This target asks a binder to solve a mixed chemical problem. The site belongs to an ATPase from a Nitrospirota bacterium, and the sequence used may be only one domain of it. Basic residues (Arg21, Arg84, Arg135, Lys168, Arg171) surround two acids, Asp83 and Asp167. Between them lie greasy and aromatic surfaces: Tyr85, Val89, Phe137, Trp163, Leu169 and Val170. A binder has to match charge and cover nonpolar surface at once.

Target sequence: MKQVRPGVGRRKLRGPSNPRRSVPRQTDPYTSQRAITGPAACDVCHAIFEKKRWRFDQTAYEDLMAAKRPKLTTCPACNKIRDRYPEGVLALRWPGLSEHRRDVLGLLRKEETRAKKVNPLGRIMKIEETGKEWRVFTTSTKLAQRLGRELERAYHGASHYHWAHHDKLVRVVWEREA

The binder is a 73-residue minibinder whose helices 1 and 2 make most of the contacts.

Starting binder: SNSSNMSPEEREMLLMLLRRFMRKYREELREKGIRSEEEKRRVLEEYLRDQAEFFLISVEQARRLYEEIMREQ

Every structure and every verdict on binding here is computed; none comes from an experiment. Each candidate is compared with the current lead, which at first is the starting binder.

## Candidate 1: K24Y

Problem: Quick sanity check on K24Y, in the binder's helix 1: predicted gain, loss or wash?

Solution: Loss, and a large one by prediction; the starting binder stays the lead. Its Lys24 lies against the target's Asp167. The model gives no reliable placement for Tyr24, so its contacts can't be read. A plausible reason is that tyrosine gives up a positive charge beside an acid.

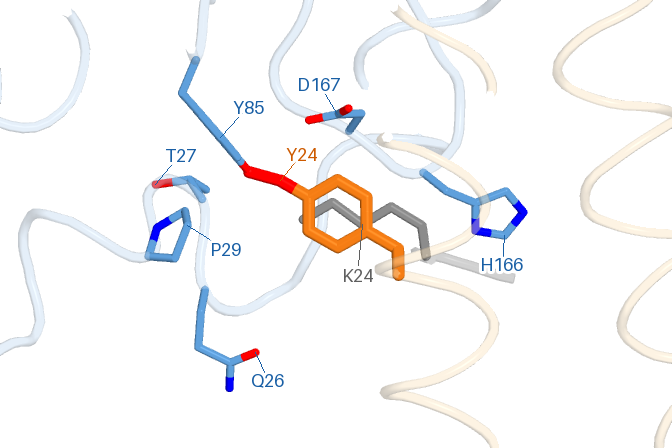
K24Y in close-up, old side chain gray, new one orange, and target residues including Tyr85, His166 and Asp167 blue. The close-ups each come from a single predicted structure, whose polar contacts are dashed; the text counts only contacts that most of the models share.

## Candidate 2: F55M

Problem: My colleague thinks the F55M variant, changed in helix 2, binds the target more poorly than the current lead. Is that the prediction?

Solution: No, it is predicted to bind far more strongly, and it becomes the current lead. Position 55 itself explains little: Phe55 only grazes the target's Arg171, and so does Met55. Elsewhere, the binder's Met16 gains Pro86 and Phe137, and Arg20 gains Pro86, while Tyr47 and Asp50 leave His166. Why the mutation helps so much remains unclear.

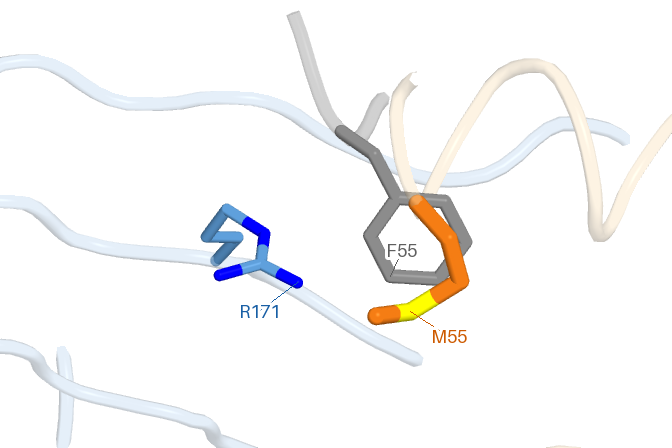
F55M in close-up, with the target's Arg171.

## Candidate 3: L17F

Problem: True or false: relative to the current lead, L17F in helix 1 is predicted to favor binding.

Solution: False; it is predicted to disfavor binding, and the lead is unchanged. Leu17 makes only light contact with the target's Pro86 and Val89. Phe17 presses on both and on Leu169, but the binder shifts. Met16 leaves Arg84, and Arg20 loses Pro86 and its hydrogen bond to the backbone of Lys168. The bulkier ring may gain its contacts at its neighbors' expense.

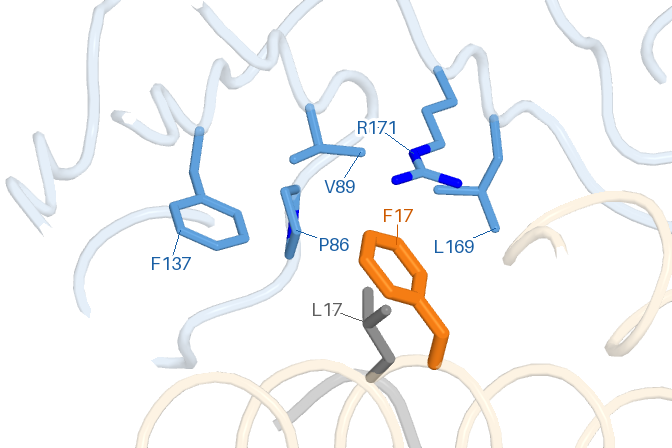
L17F in close-up, with target residues including Pro86, Val89 and Leu169.

## Candidate 4: F54W

Problem: Is F54W, in helix 2, a predicted upgrade over the current lead?

Solution: No, it's a sideways move by prediction, and the lead stays. Phe54 covers the target's Ala164, Leu169, Val170 and Arg171. Trp54 keeps all four, adds Val89, and hydrogen-bonds to the backbone of His162; its own backbone also bonds to Arg171. Against that, Glu12 loses its salt bridge with Arg84 and Met16 loses Pro86. Another large aromatic seems to suit this patch about equally well.

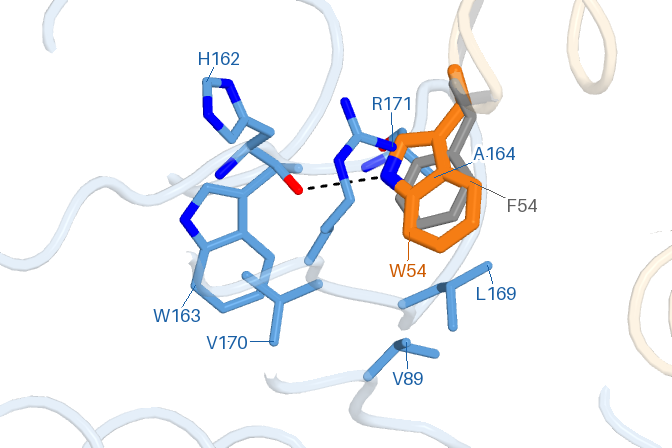
F54W in close-up, with target residues including Val89, His162, Leu169 and Arg171.

## Candidate 5: R23M and F54M

Problem: Quick sanity check on R23M (helix 1) with F54M (helix 2): predicted gain, loss or wash?

Solution: Loss, again large in the prediction, so the lead holds. Arg23 pairs with the target's Asp83, hydrogen-bonds to Tyr30 and lies on Tyr85; Met23 merely brushes Tyr85. Met54 keeps the old contacts of Phe54 and adds Trp163. The lost charge pairing at 23 may matter, but the two mutations came together and neither can be blamed alone.

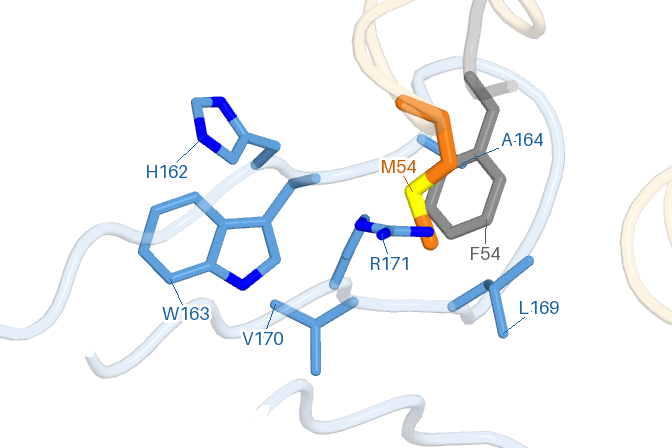
F54M in close-up, with target residues including Trp163, Ala164, Leu169 and Arg171.

## Candidate 6: L17W

Problem: Does L17W, in helix 1, bind more poorly than the current lead, as my colleague believes?

Solution: Yes, your colleague is right as far as the prediction goes: it is far weaker, and the lead stays. Trp17 packs against the target's Pro86, Val89, Phe137 and Leu169, more than Leu17 reaches. Glu31 also gains a salt bridge with Arg25, while Arg23 leaves Tyr30. These contacts don't account for the drop; excess bulk is one possible reason.

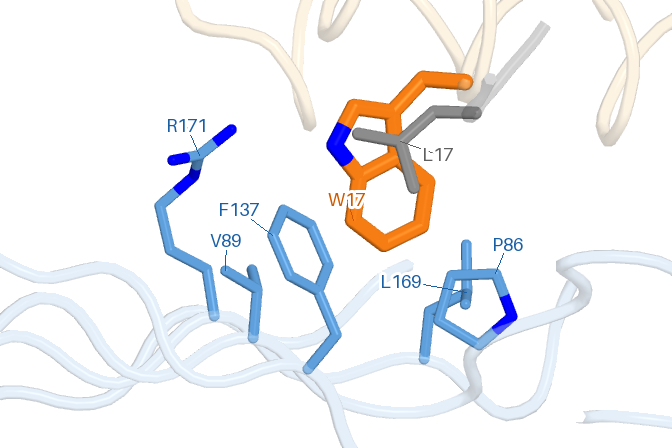
L17W in close-up, with target residues including Pro86, Val89, Phe137 and Leu169.

## Candidate 7: F54I

Problem: True or false: F54I, in helix 2, is predicted to favor binding relative to the current lead.

Solution: False; it is predicted to disfavor binding strongly, and the lead stays. Ile54 keeps the target's Ala164 and picks up Trp163, but gives up Leu169, Val170 and Arg171. The binder also shifts, and Glu9, Met16 and Arg20 lose contacts with Thr130, Arg84 and Pro86. Isoleucine is smaller and lacks a ring, so it probably covers this patch less well.

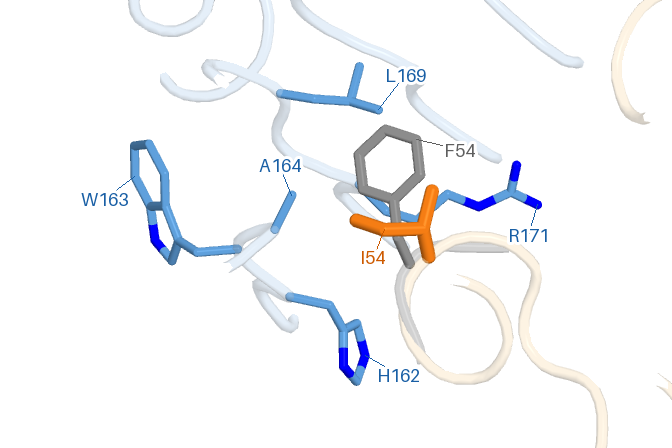
F54I in close-up, the old binder laid onto the new pose, with target residues including Trp163, Ala164, Leu169 and Arg171.

## Candidate 8: E9S and E53N

Problem: Is the pair E9S (helix 1) and E53N (helix 2) a predicted upgrade over the current lead?

Solution: Yes, it's a plain upgrade by prediction, and this double mutant becomes the current lead. Glu9 sits against the target's Thr130; Ser9 instead hydrogen-bonds to Arg135 through both side chain and backbone. Asn53 keeps Glu53's hydrogen bond to His165 and now packs on it too. Lys24 gains a hydrogen bond to the backbone of Thr27. Small polar side chains seem to fit here, though the gain can't be divided between the two.

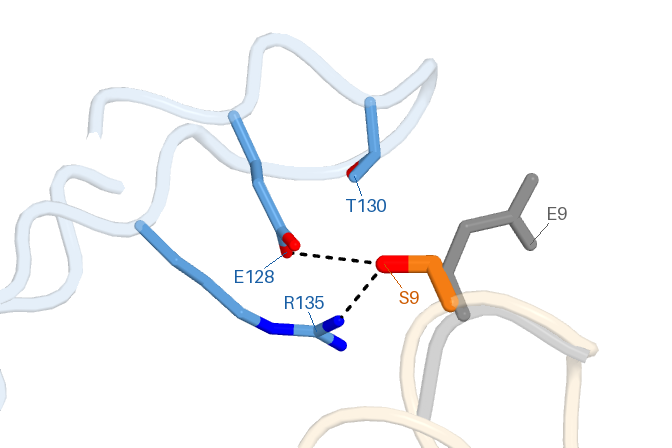
E9S in close-up, with the target's Glu128, Thr130 and Arg135.

## Candidate 9: Y25R and I69V

Problem: Quick sanity check on Y25R (helix 1) with I69V (helix 3): predicted gain, loss or wash?

Solution: Loss, and the model makes it a large one; the lead stays. Neither position holds steady contact with the target before or after. Phe54 gains Trp163 and Met55 loses Arg171, which hardly explains the result. The cause may lie within the binder itself, but nothing here shows that.

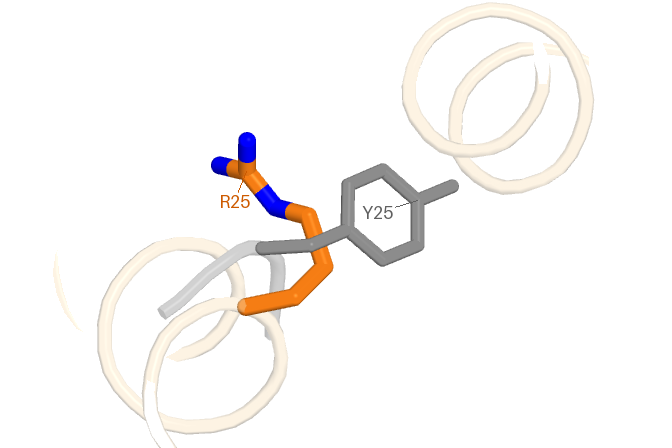
Y25R in close-up, with no target residue near enough to be drawn.

## Candidate 10: L56D and I69V

Problem: My colleague expects L56D (in a loop) with I69V (helix 3) to bind more poorly than the current lead. A fair view?

Solution: Yes, your colleague is right: binding is predicted to be weaker, and the lead stays. Asp56 gains the target's His162, where Leu56 had no steady contact. But the binder shifts: Ser9 loses its backbone hydrogen bond to Arg135, Met16 leaves Arg84 and Arg20 leaves Pro86. Those losses may outweigh the new contact; the two mutations can't be separated.

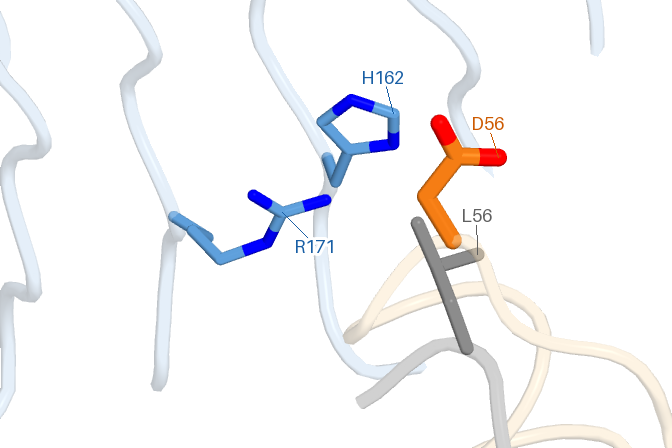
L56D in close-up, with the target's His162 and Arg171.

## Candidate 11: L56D and E60D

Problem: True or false: relative to the current lead, L56D (loop) with E60D (helix 3) is predicted to favor binding.

Solution: False; it is predicted to disfavor binding, and the lead stays. Asp56 only grazes the target's Arg171, and position 60 touches nothing steadily. Lys24 loses its hydrogen bond to the backbone of Thr27 and its packing on Tyr85, and Met55 leaves Arg171. The lost Lys24 contacts may contribute, whichever mutation causes them.

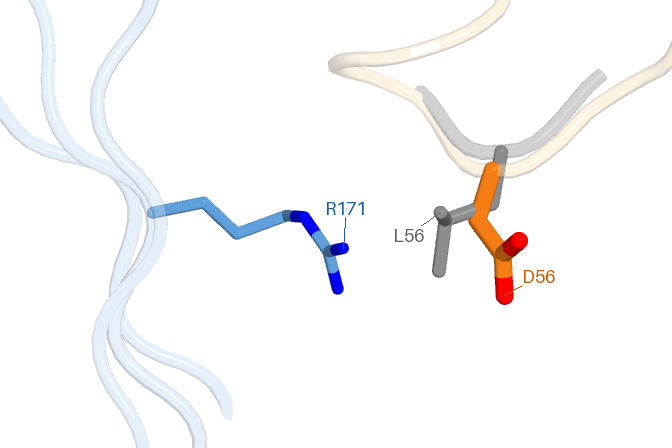
L56D in close-up, with the target's Arg171.

## Candidate 12: E28Y and F54Y

Problem: Is E28Y (helix 1) with F54Y (helix 2) a predicted upgrade over the current lead?

Solution: No, it's a steep downgrade by prediction, and the lead stays. Tyr28 keeps the target's Pro24 and adds Val23. Tyr54 gains His162 and Trp163 but loses Val170 and the backbone hydrogen bond to Arg171, and the binder shifts. Tyrosine's hydroxyl may be unwelcome in a largely greasy patch, but E28Y could share the blame.

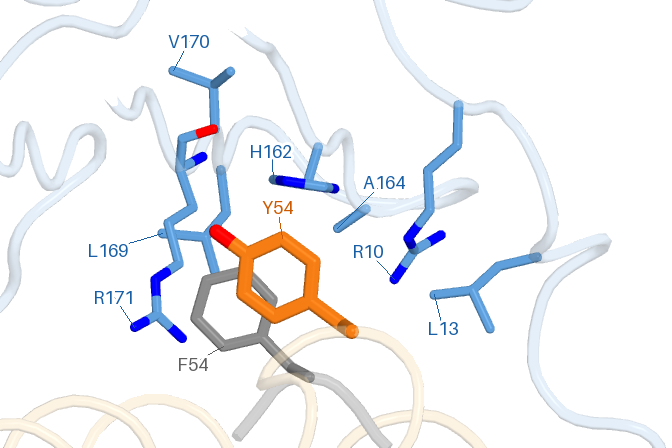
F54Y in close-up, with target residues including His162, Ala164, Leu169 and Arg171.

## Candidate 13: V59L

Problem: Quick sanity check on V59L, in helix 3: predicted gain, loss or wash?

Solution: Wash, by prediction, so the lead is kept. Position 59 has no steady contact with the target either way. Lys24 loses its hydrogen bond to the backbone of Thr27 and Asp50 its packing on His165, apparently at little cost. The swap is between two greasy side chains of similar size.

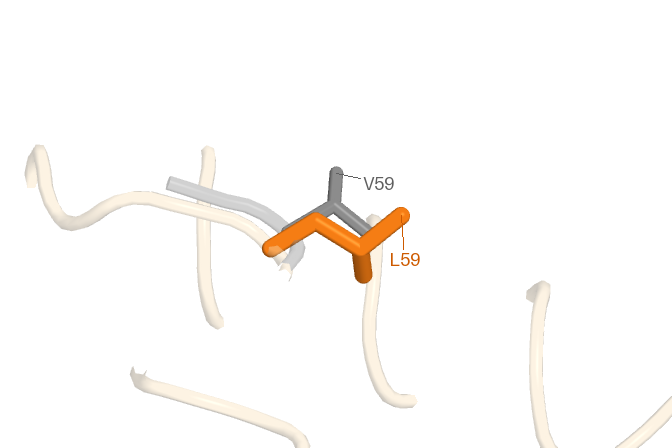
V59L in close-up, with no target residue near enough to be drawn.

## Candidate 14: R20F and F54R

Problem: Would R20F (helix 1) with F54R (helix 2) bind more poorly than the current lead, as my colleague thinks?

Solution: Yes, your colleague is right, and the predicted loss is large; the lead stays. Arg20 pairs with the target's Asp167, hydrogen-bonds to the backbone of Pro86 and Lys168, and packs on Tyr85, Pro86 and Leu169. No trustworthy pose emerges for the variant. The pair removes a positive charge beside an acid and puts one near Arg171, and either could hurt.

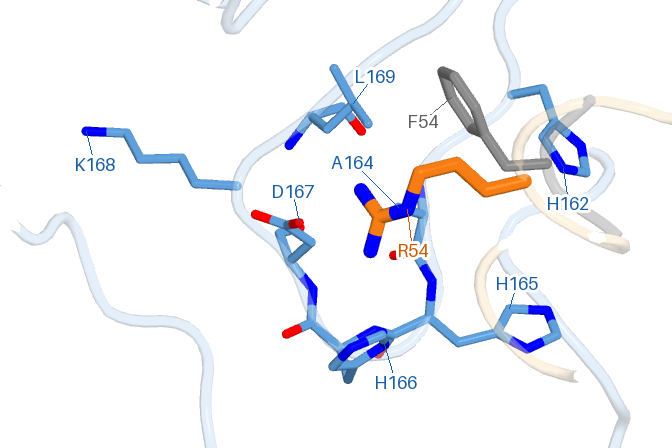
F54R in close-up, the variant laid onto the earlier design's pose, with target residues including Ala164, Asp167, Lys168 and Leu169.

## Candidate 15: S4E and L17F

Problem: True or false: S4E (loop) with L17F (helix 1) is predicted to favor binding relative to the current lead.

Solution: False; binding is predicted to be about the same, and the lead stays. Glu4 only skims the target's Lys132. Phe17 adds Pro86 and Leu169 to Val89, and Arg20 gains a hydrogen bond to Tyr85. In exchange, Met16 leaves Arg84 and Phe137, and Arg20 leaves Pro86. With the binder shifted, gains and losses may roughly cancel.

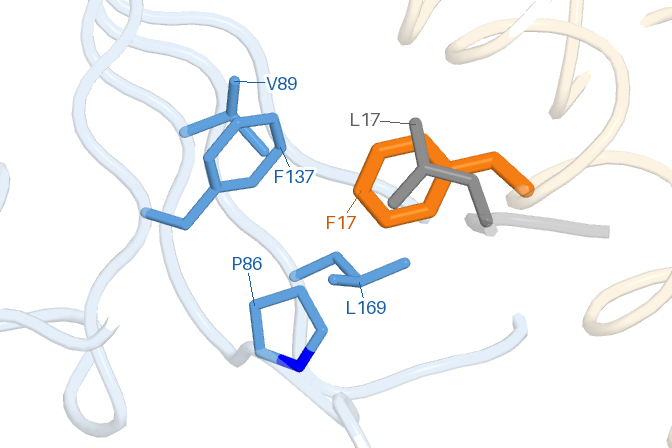
L17F, from the pair with S4E, in close-up, with the target's Pro86, Val89, Phe137 and Leu169.

## Candidate 16: R23Y and F54H

Problem: Is R23Y (helix 1) with F54H (helix 2) a predicted upgrade over the current lead?

Solution: No, it's a downgrade, and a severe one in the prediction; the lead stays. Arg23 holds the target's Asp83 in a salt bridge and packs on Tyr85, while Phe54 covers the greasy patch. The variant's pose is too uncertain to show what replaces them. Losing Arg23's charge may hurt, as may a more polar ring at 54.

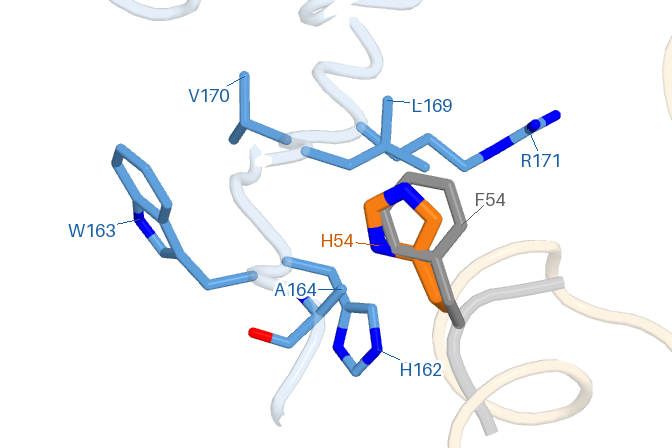
F54H in close-up, with target residues including Trp163, Leu169, Val170 and Arg171.

## Candidate 17: L17F

Problem: Quick sanity check on L17F alone, now in the current lead: predicted gain, loss or wash?

Solution: Wash, by prediction, and the lead stays. Phe17 again adds the target's Pro86 and Leu169, while Met16 gives up Arg84 and Phe137. These are the same exchanges seen with S4E present, which suggests that S4E adds little. The earlier lead tolerated this mutation less well, so the effect depends on the surrounding design.

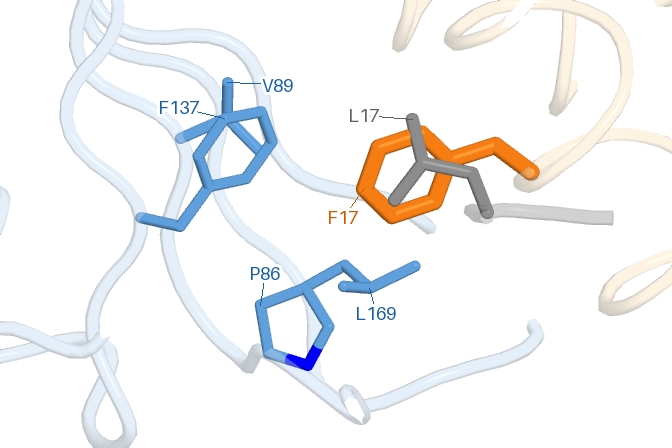
L17F on its own in close-up, with the target's Pro86, Val89, Phe137 and Leu169.

## Candidate 18: L14G

Problem: My colleague suspects that L14G, in helix 1, binds more poorly than the current lead. Do you agree?

Solution: Yes, your colleague is right by prediction: binding is weaker, and the lead stays. Position 14 has no steady contact with the target, yet Arg23 loses its salt bridge with Asp83 and Lys24 its salt bridge with Asp167. Leu17, Arg20 and Phe21 gain contacts that don't make up for this. Glycine is small and flexible, so it may loosen the helix that presents these charges.

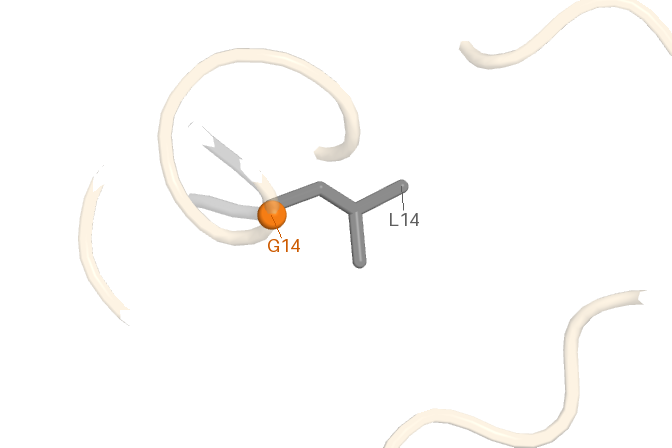
L14G in close-up, with no target residue near enough to be drawn.

## What this target wants

The best design overall is the starting binder with F55M, E9S and E53N, predicted to bind far better than the start.

Final binder: SNSSNMSPSEREMLLMLLRRFMRKYREELREKGIRSEEEKRRVLEEYLRDQANFMLISVEQARRLYEEIMREQ

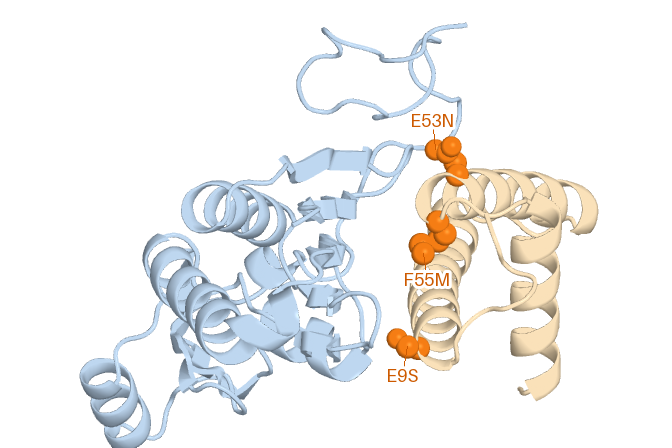
The whole final complex, target pale blue and binder pale orange, with the side chains that differ from the start as orange spheres.

The predictions favor basic side chains at binder positions 20, 23 and 24, facing the target's Asp167, Asp83 and Tyr85. Every replacement tried there falls far behind, though only K24Y is tested alone. Position 54 wants a large, mostly nonpolar aromatic over Ala164, Leu169, Val170 and Arg171: Phe and Trp score alike, Ile alone is much worse, and Met, Tyr, Arg and His fail only in pairs, so their share is uncertain.

Ser9 and Asn53 suit Arg135 and His165 as a pair. Met55 is strongly favored over Phe, for reasons the contacts don't reveal. At 17, Leu is the safe choice: Phe ranges from worse to neutral, and Trp is far worse.

Away from the interface, avoid glycine at 14, and be wary of Asp56 and Y25R, both seen only in pairs. Position 59 accepts Val or Leu. Above all, the predictions favor keeping the basic cluster and the aromatic at 54 together; new contacts alone don't guarantee a better design.